Mutating a minibinder against a methyltransferase DNA-binding domain

Target sequence: MTTTRRAVVTASRTRLFCVVTAATPASPPILWPAVTPDEYVEAVLELVERIPPGQAMSYGAVADALAERSGRASARLVGAIMSRHGSGVPWHRVVNASGGMPPALAAEARARWLAEGTPLRQDRVDMRAAGWWPGEGM

Starting binder sequence: QISLEEILKMEDKSADELKEIMERLKEEGRISERVYFRFLHDIWVAKQEGDSGKETNVLILFILFN

Folding the sequences together gives this model.
């Protein structure tokens, strides 16, 4: 269990670091100087697990909440991490700024929002009512 | 599978160009439908949140393919 998931993350960290550091001069930025890419993935997933039922964060808010610790990051990177690694966390609580979810996930997300009493506006989370920000310590 | 060399060649591609490449790779069986949907998710987020992660295409693609 921990071995399988952690071993994959560890191997991915090594390969990802090699990919980023071996890139030719076209666009070689390391994501952030204060953390490794694997540490950033873990930070995103840990933050998402803290979002209470019935509340939500946007992809951009997740990136902003981690920016002081990890440096520059993008909503797009958070989205990629959620897409690749998010199946084991409450992924339906991470939405775009308008409270939306990609079409392929929308029906499943709505079922989970309804089960948690998440404030909705038509087919999206009502972010003014449901938006959540982590307290101190982020 | 998709090699690092192939990913590096995608650095300068637009979202539309990447979509055509990914559709072709899926049709050729070189990526699974699950990987293709991860890419569609990325495109959707990029359009919704703006193009703030443009210089990280290599990292994004590496995450999505692995």
């Amino acid at each position: 269990m921990t071995t399988t998931r952690r071993a994959v993350v560890t191997a991915s960290r090594t390969r990802l670091f090699c990919v980023v550091t071996a890139a030719t001069p076209a666009s070689p930025p390391i994501l952030w100087p204060a953390v490794t890419p694997d540490e950033y993935v873990e930070a995103v997933l840990e933050l998402v697990e803290r979002i209470p039922p019935g509340q939500a964060m946007s992809y951009g808010a997740v990136a902003d909440a981690l920016a002081e610790r990890s440096g520059r990051a993008s909503a797009r990177l958070v989205g990629a991490i959620m897409s690749r690694h998010g199946s084991g966390v409450p992924w339906h609580r991470v939405v775009n700024a308008s409270g939306g979810m990609p079409p392929a996930l929308a029906a499943e997300a709505r079922a989970r929002w309804l089960a948690e009493g998440t404030p909705l506006r038509q087919d999206r989370v009502d972010m003014r009512a449901a938006g959540w920000w982590p307290g101190e310590g982020m | 599978q998709i090699s690092l060399e192939e990913i590096l060649k995608m650095e300068d591609k637009s979202a539309d160009e990447l979509k055509e490449i990914m559709e072709r790779l899926k049709e050729e069986g070189r990526i699974s439908e699950r990987v293709y949907f991860r890419f569609l998710h990325d495109i959707w987020v990029a359009k919704q949140e703006g193009d703030s992660g443009k210089e990280t295409n290599v990292l994004i693609l590496f995450i999505l393919f692995n």

The target was a Micromonosporaceae protein containing a methylated-DNA-[protein]-cysteine S-methyltransferase DNA-binding domain, and the binder was a 66-residue minibinder. Every structure and outcome described here was computed, not measured.

The site centred on a target helix bearing Arg76, Leu77, Ala80, Ser83 and Arg84, with Tyr59 and the loop from Asn96 to Pro102 alongside. The binder's third helix spanned this surface, placing His41 against target Tyr59, and Trp44, Gln48 and Glu49 against the loop. Its fourth helix laid aliphatic side chains over target Leu77 and Ala80. Each variant was compared with its parent, the best design up to that point.

F62R replaced binder Phe62, a fourth-helix residue with no consistent target contact. The variant ranked worse and was dropped. It had no reliable predicted pose, so contacts did not explain the decline.

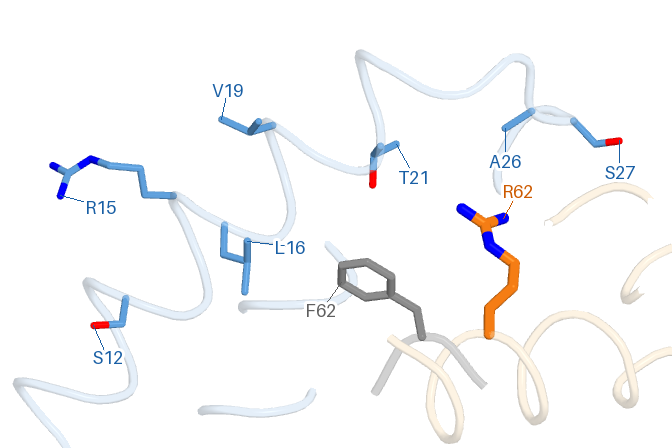
F62R near target Arg15, Leu16 and Val19, with the old side chain gray, the new one orange and target residues blue. Here and below, any dashes link polar atoms that lie close in one sampled model; the text follows the consensus of the predictions, so the two can differ.

D42F changed Asp42 on the binder's third helix, which lay against target Arg76 and formed a salt bridge with it. This variant ranked far better and became the parent. Phe42 still touched Arg76 and also reached target Ala80. Binder Trp44, Val45 and Leu59 gained contacts, while Arg38 and His41 lost some. A ring covering the arginine and the nearby alanine methyl group probably offered more than the charge pair had.

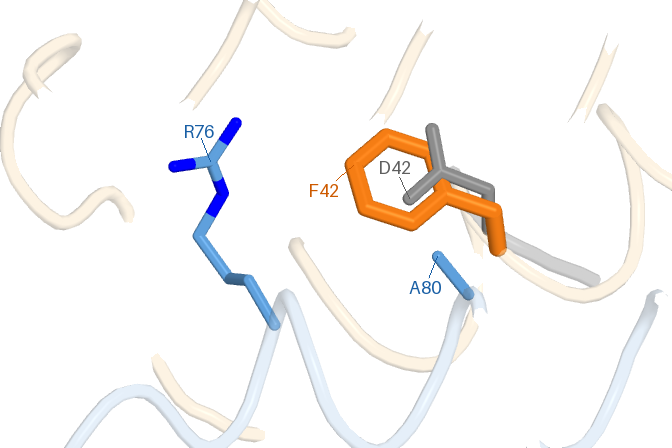
D42F with target Arg76 and Ala80.

I63Y put tyrosine in place of binder Ile63, which rested on target Arg84 from the fourth helix. It ranked far worse, and the binder could not be placed with confidence. The larger, more polar side chain may not have fitted between the helices.

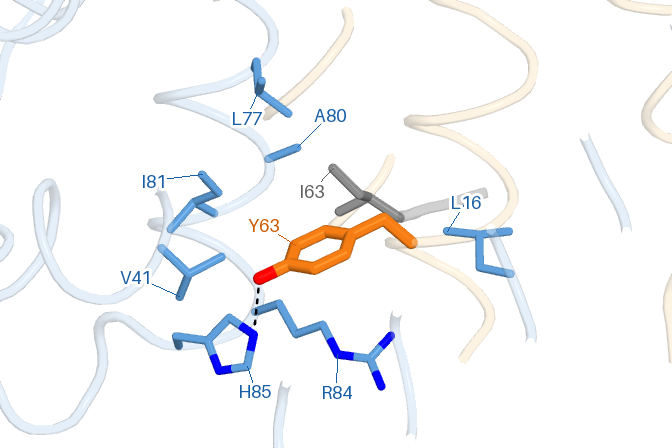
I63Y among target Ala80, Ile81, Arg84 and His85.

R38H altered binder Arg38 in the third helix, which made a backbone hydrogen bond to target Ser83 and lay against the similarly charged Arg84. The result ranked far worse, with no dependable pose. Any relief from charge repulsion was perhaps outweighed by losing arginine's reach and helical preference.

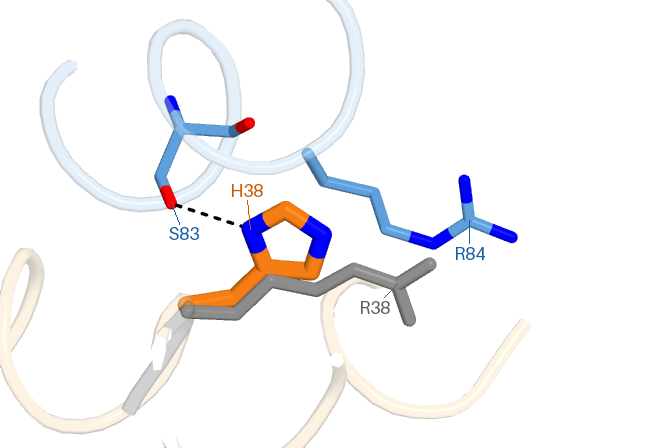
R38H beside target Ser83 and Arg84.

A46P substituted binder Ala46, a third-helix residue touching target Arg76. It ranked far worse than the parent, and its placement was uncertain. Proline lacks the amide hydrogen needed for helical hydrogen bonding, so it likely distorted this interface helix.

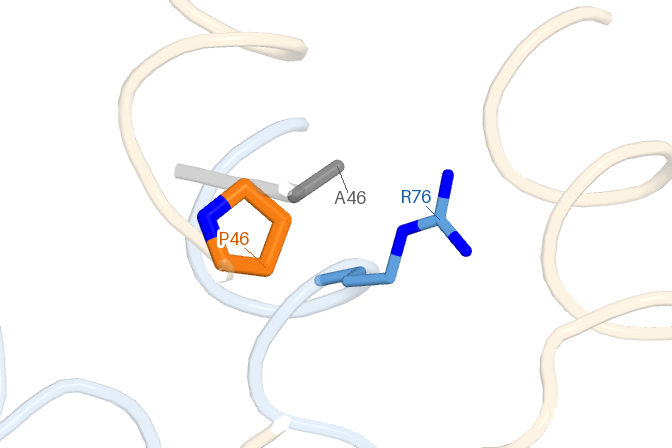
A46P next to target Arg76.

L59Q exchanged binder Leu59, which sat against target Pro37 and Leu77 from the fourth helix, for glutamine. The variant ranked far worse. Gln59 made no lasting contact, the binder shifted, and its Ile60 left target Arg76, although its His41 and Glu55 found new partners. A polar amide seemed poorly suited to this hydrophobic patch.

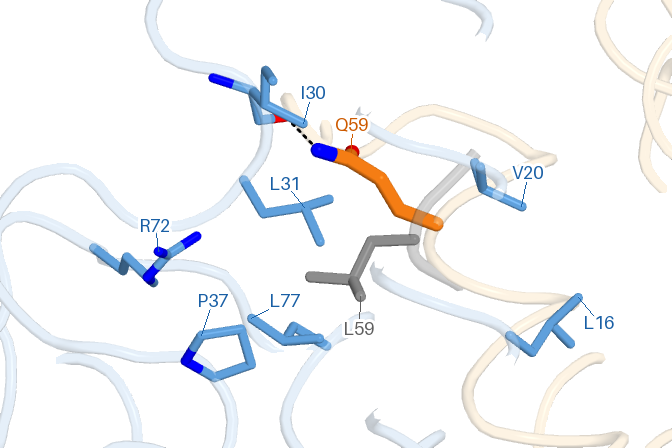
L59Q with target Leu31, Pro37 and Leu77.

I60F enlarged binder Ile60, which contacted target Arg76, Leu77 and Ala80. Phenylalanine ranked far worse here and yielded no trustworthy pose. The isoleucine probably filled the available space already, leaving little room for a ring.

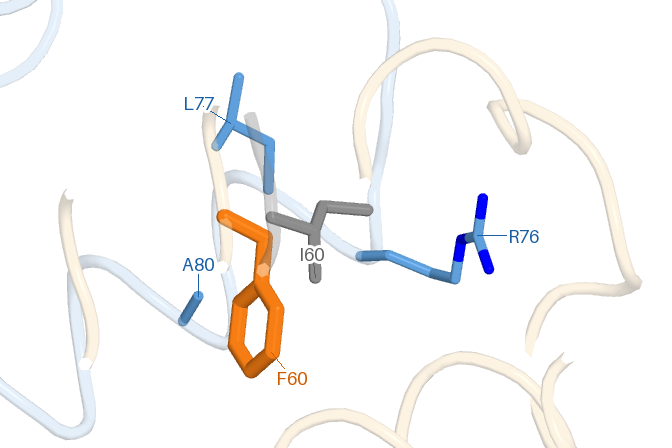
I60F facing target Arg76, Leu77 and Ala80.

L64Y, a turn further along, replaced binder Leu64, whose partner was target Ala80. This mutation ranked far worse. The prediction did not settle on an arrangement, possibly because tyrosine was too bulky for the close approach to alanine.

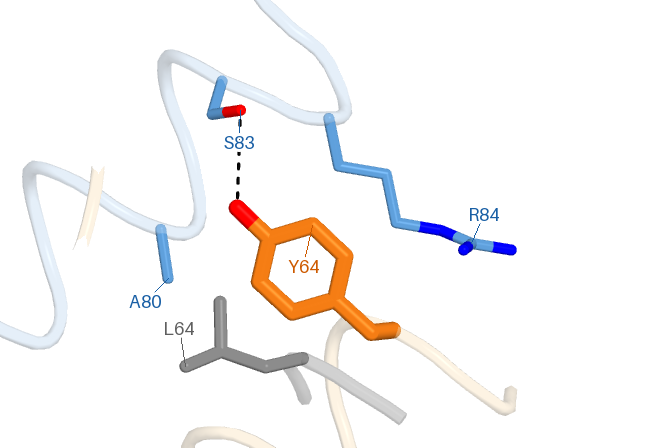
L64Y near target Ala80, Ser83 and Arg84.

T56D changed Thr56, in the loop before the binder's fourth helix, which only grazed target Ser74 and Arg76. It ranked better and was carried forward with D42F. Asp56 formed a salt bridge with target Arg72, and the pose shifted. Binder Glu49 gained contact with target Tyr59 and a hydrogen bond to the Ala97 backbone, while the backbone of binder Glu55 bonded to target Arg76. A negative charge likely suited this arginine-rich edge.

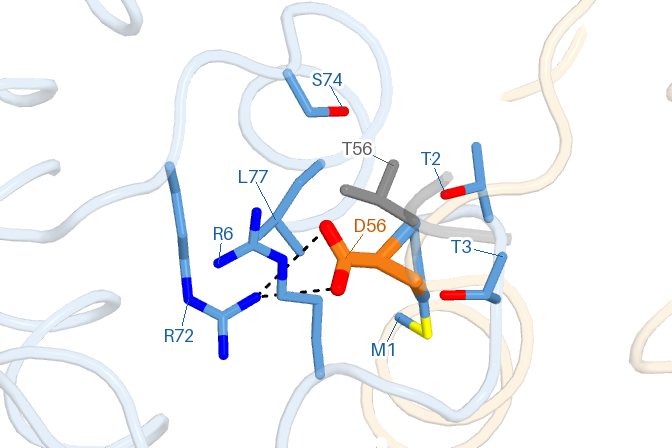
T56D with target Arg72, Ser74 and Leu77.

F62K placed lysine at binder Phe62, which in this parent touched target Leu16. The variant ranked better, becoming the new parent. Lys62 had no persistent target contact, but the binder moved, bringing its Arg38 against target Ser83 and its Asp56 against target Leu77. The benefit may have come from this repositioning. Positive charge alone was an unlikely explanation, since arginine had ranked worse here, albeit in a different parent.

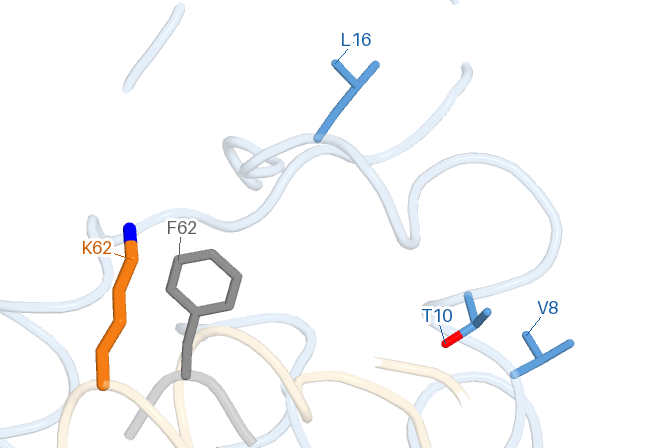
F62K near target Val8, Thr10 and Leu16.

D56S removed the charge of binder Asp56, which paired with target Arg72 and touched Leu77. Serine ranked worse, so aspartate stayed. Ser56 held no regular contact, and binder Glu49 and Glu55 lost hydrogen bonds to target Gly60 and Arg76, respectively. That aspartate outranked both serine and threonine suggested the salt bridge mattered.

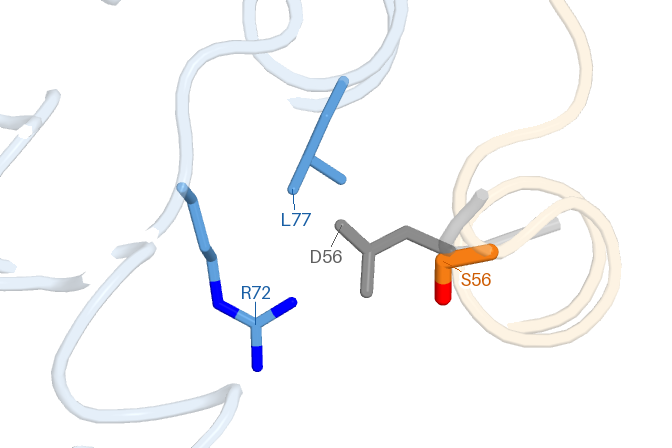
D56S beside target Arg72 and Leu77.

L59A shortened binder Leu59, still lying on target Pro37 and Leu77. It ranked worse. Ala59 no longer reached them, and binder Arg38, Ala46 and Glu49 also lost contacts. Together with L59Q, this pointed to a need for both length and hydrophobicity.

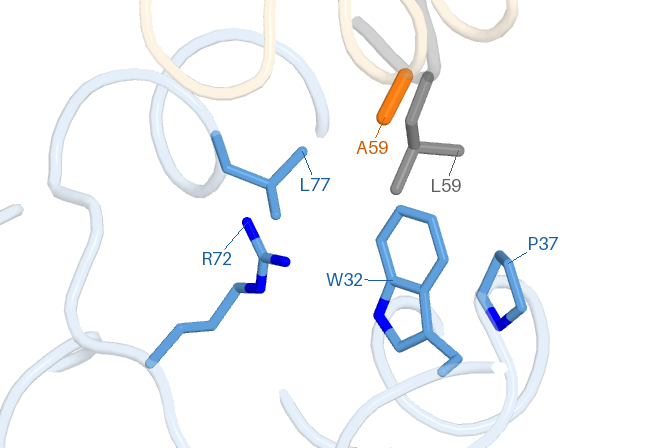
L59A with target Trp32, Pro37 and Leu77.

I63K introduced a charge at binder Ile63, by then touching target Ile81 as well as Arg84. The variant ranked far worse and lacked a reliable pose. Lysine would probably have faced both a hydrophobic side chain and a like charge. With the tyrosine result, this suggested a preference for a compact, nonpolar residue.

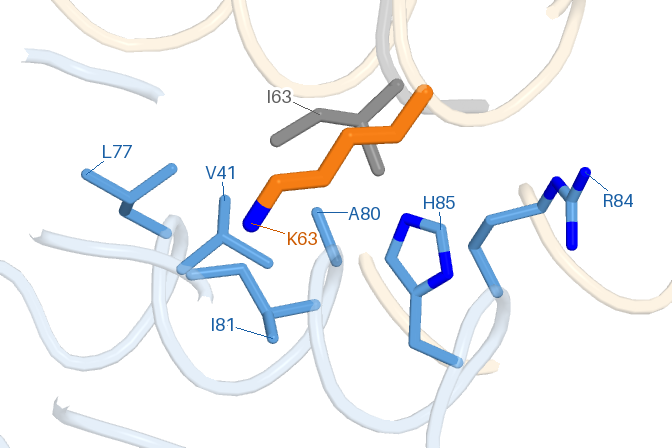
I63K laid onto the parent's pose, with target Ile81, Arg84 and His85.

V35I added a methylene group to binder Val35, a third-helix residue that did not consistently touch the target. It ranked about the same and was not kept. Ile35 likewise stayed out of contact, which probably explained the indifference.

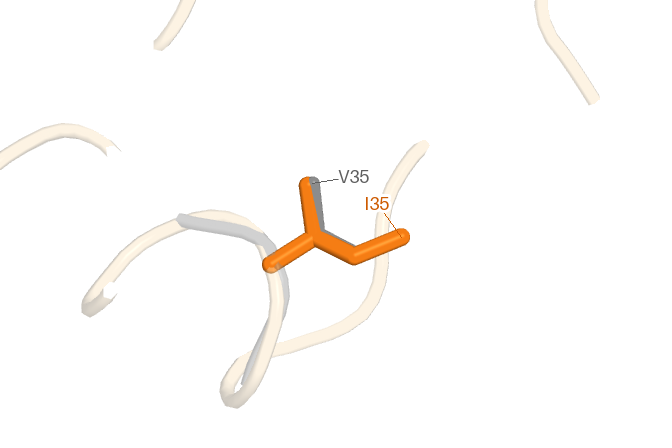
V35I, with no target residue close enough to be drawn.

N66S changed the binder's C-terminal Asn66, whose backbone hydrogen-bonded to target Arg84. The ranking was essentially unchanged, and the parent was retained. Ser66 kept that bond and added a side-chain bond to Arg84, while binder Arg38 lost its backbone bond to target Ser83. The gain and loss may have cancelled.

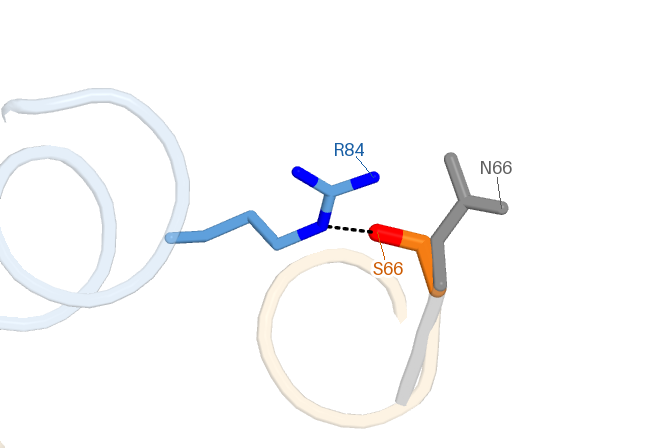
N66S next to target Arg84.

I43Y replaced binder Ile43, a third-helix residue without a stable target contact. The variant ranked about level with the parent and was not adopted. Tyr43 did not engage the target either. Binder Val45 gained contact with target Ala75, and binder Asp51 and Lys54 made new polar links to target Arg76, without evident benefit.

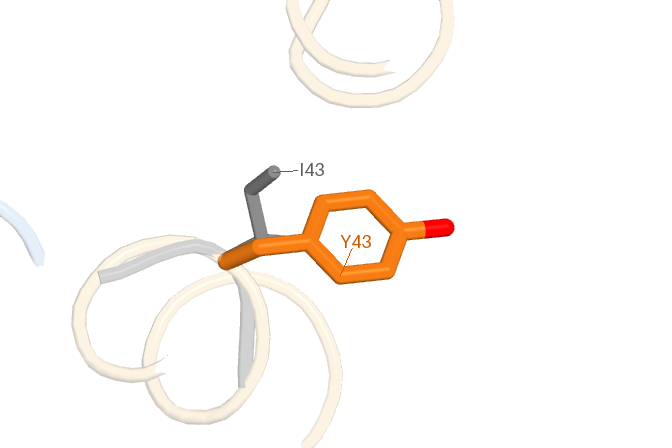
I43Y, with no target residue near enough to be shown.

The best design overall carried D42F, T56D and F62K. It ranked far better than the starting binder, and its interface was predicted with confidence.

Final sequence: QISLEEILKMEDKSADELKEIMERLKEEGRISERVYFRFLHFIWVAKQEGDSGKEDNVLILKILFN

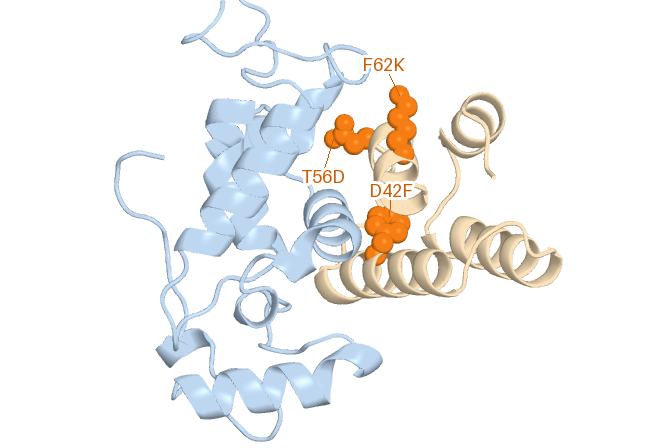
The final complex, with the target pale blue, the binder pale orange and the side chains from D42F, T56D and F62K as orange spheres.

For this target, the predictions favored an aromatic ring at binder position 42, over target Arg76 and Ala80, and an acidic side chain at position 56, paired with target Arg72. They preferred the binder's aliphatic Leu59, Ile60, Ile63 and Leu64 along the target helix, as well as its Arg38 and Ala46, to every replacement tried. Lysine at binder position 62 appeared to help indirectly. Binder His41, Trp44, Val45, Gln48 and Glu49 covered target Tyr59 and the Asn96 loop, while binder Asp51, Glu55 and Asn57 made polar contacts with target Arg76, though none of these was tested by mutation.

The predictions disfavored proline at binder position 46, histidine at 38, aromatic rings at 60, 63 and 64, a small or polar residue at 59, and a positive charge at 63. They favored a binder that matched the nonpolar surface closely in size and offered negative charge at its basic edge.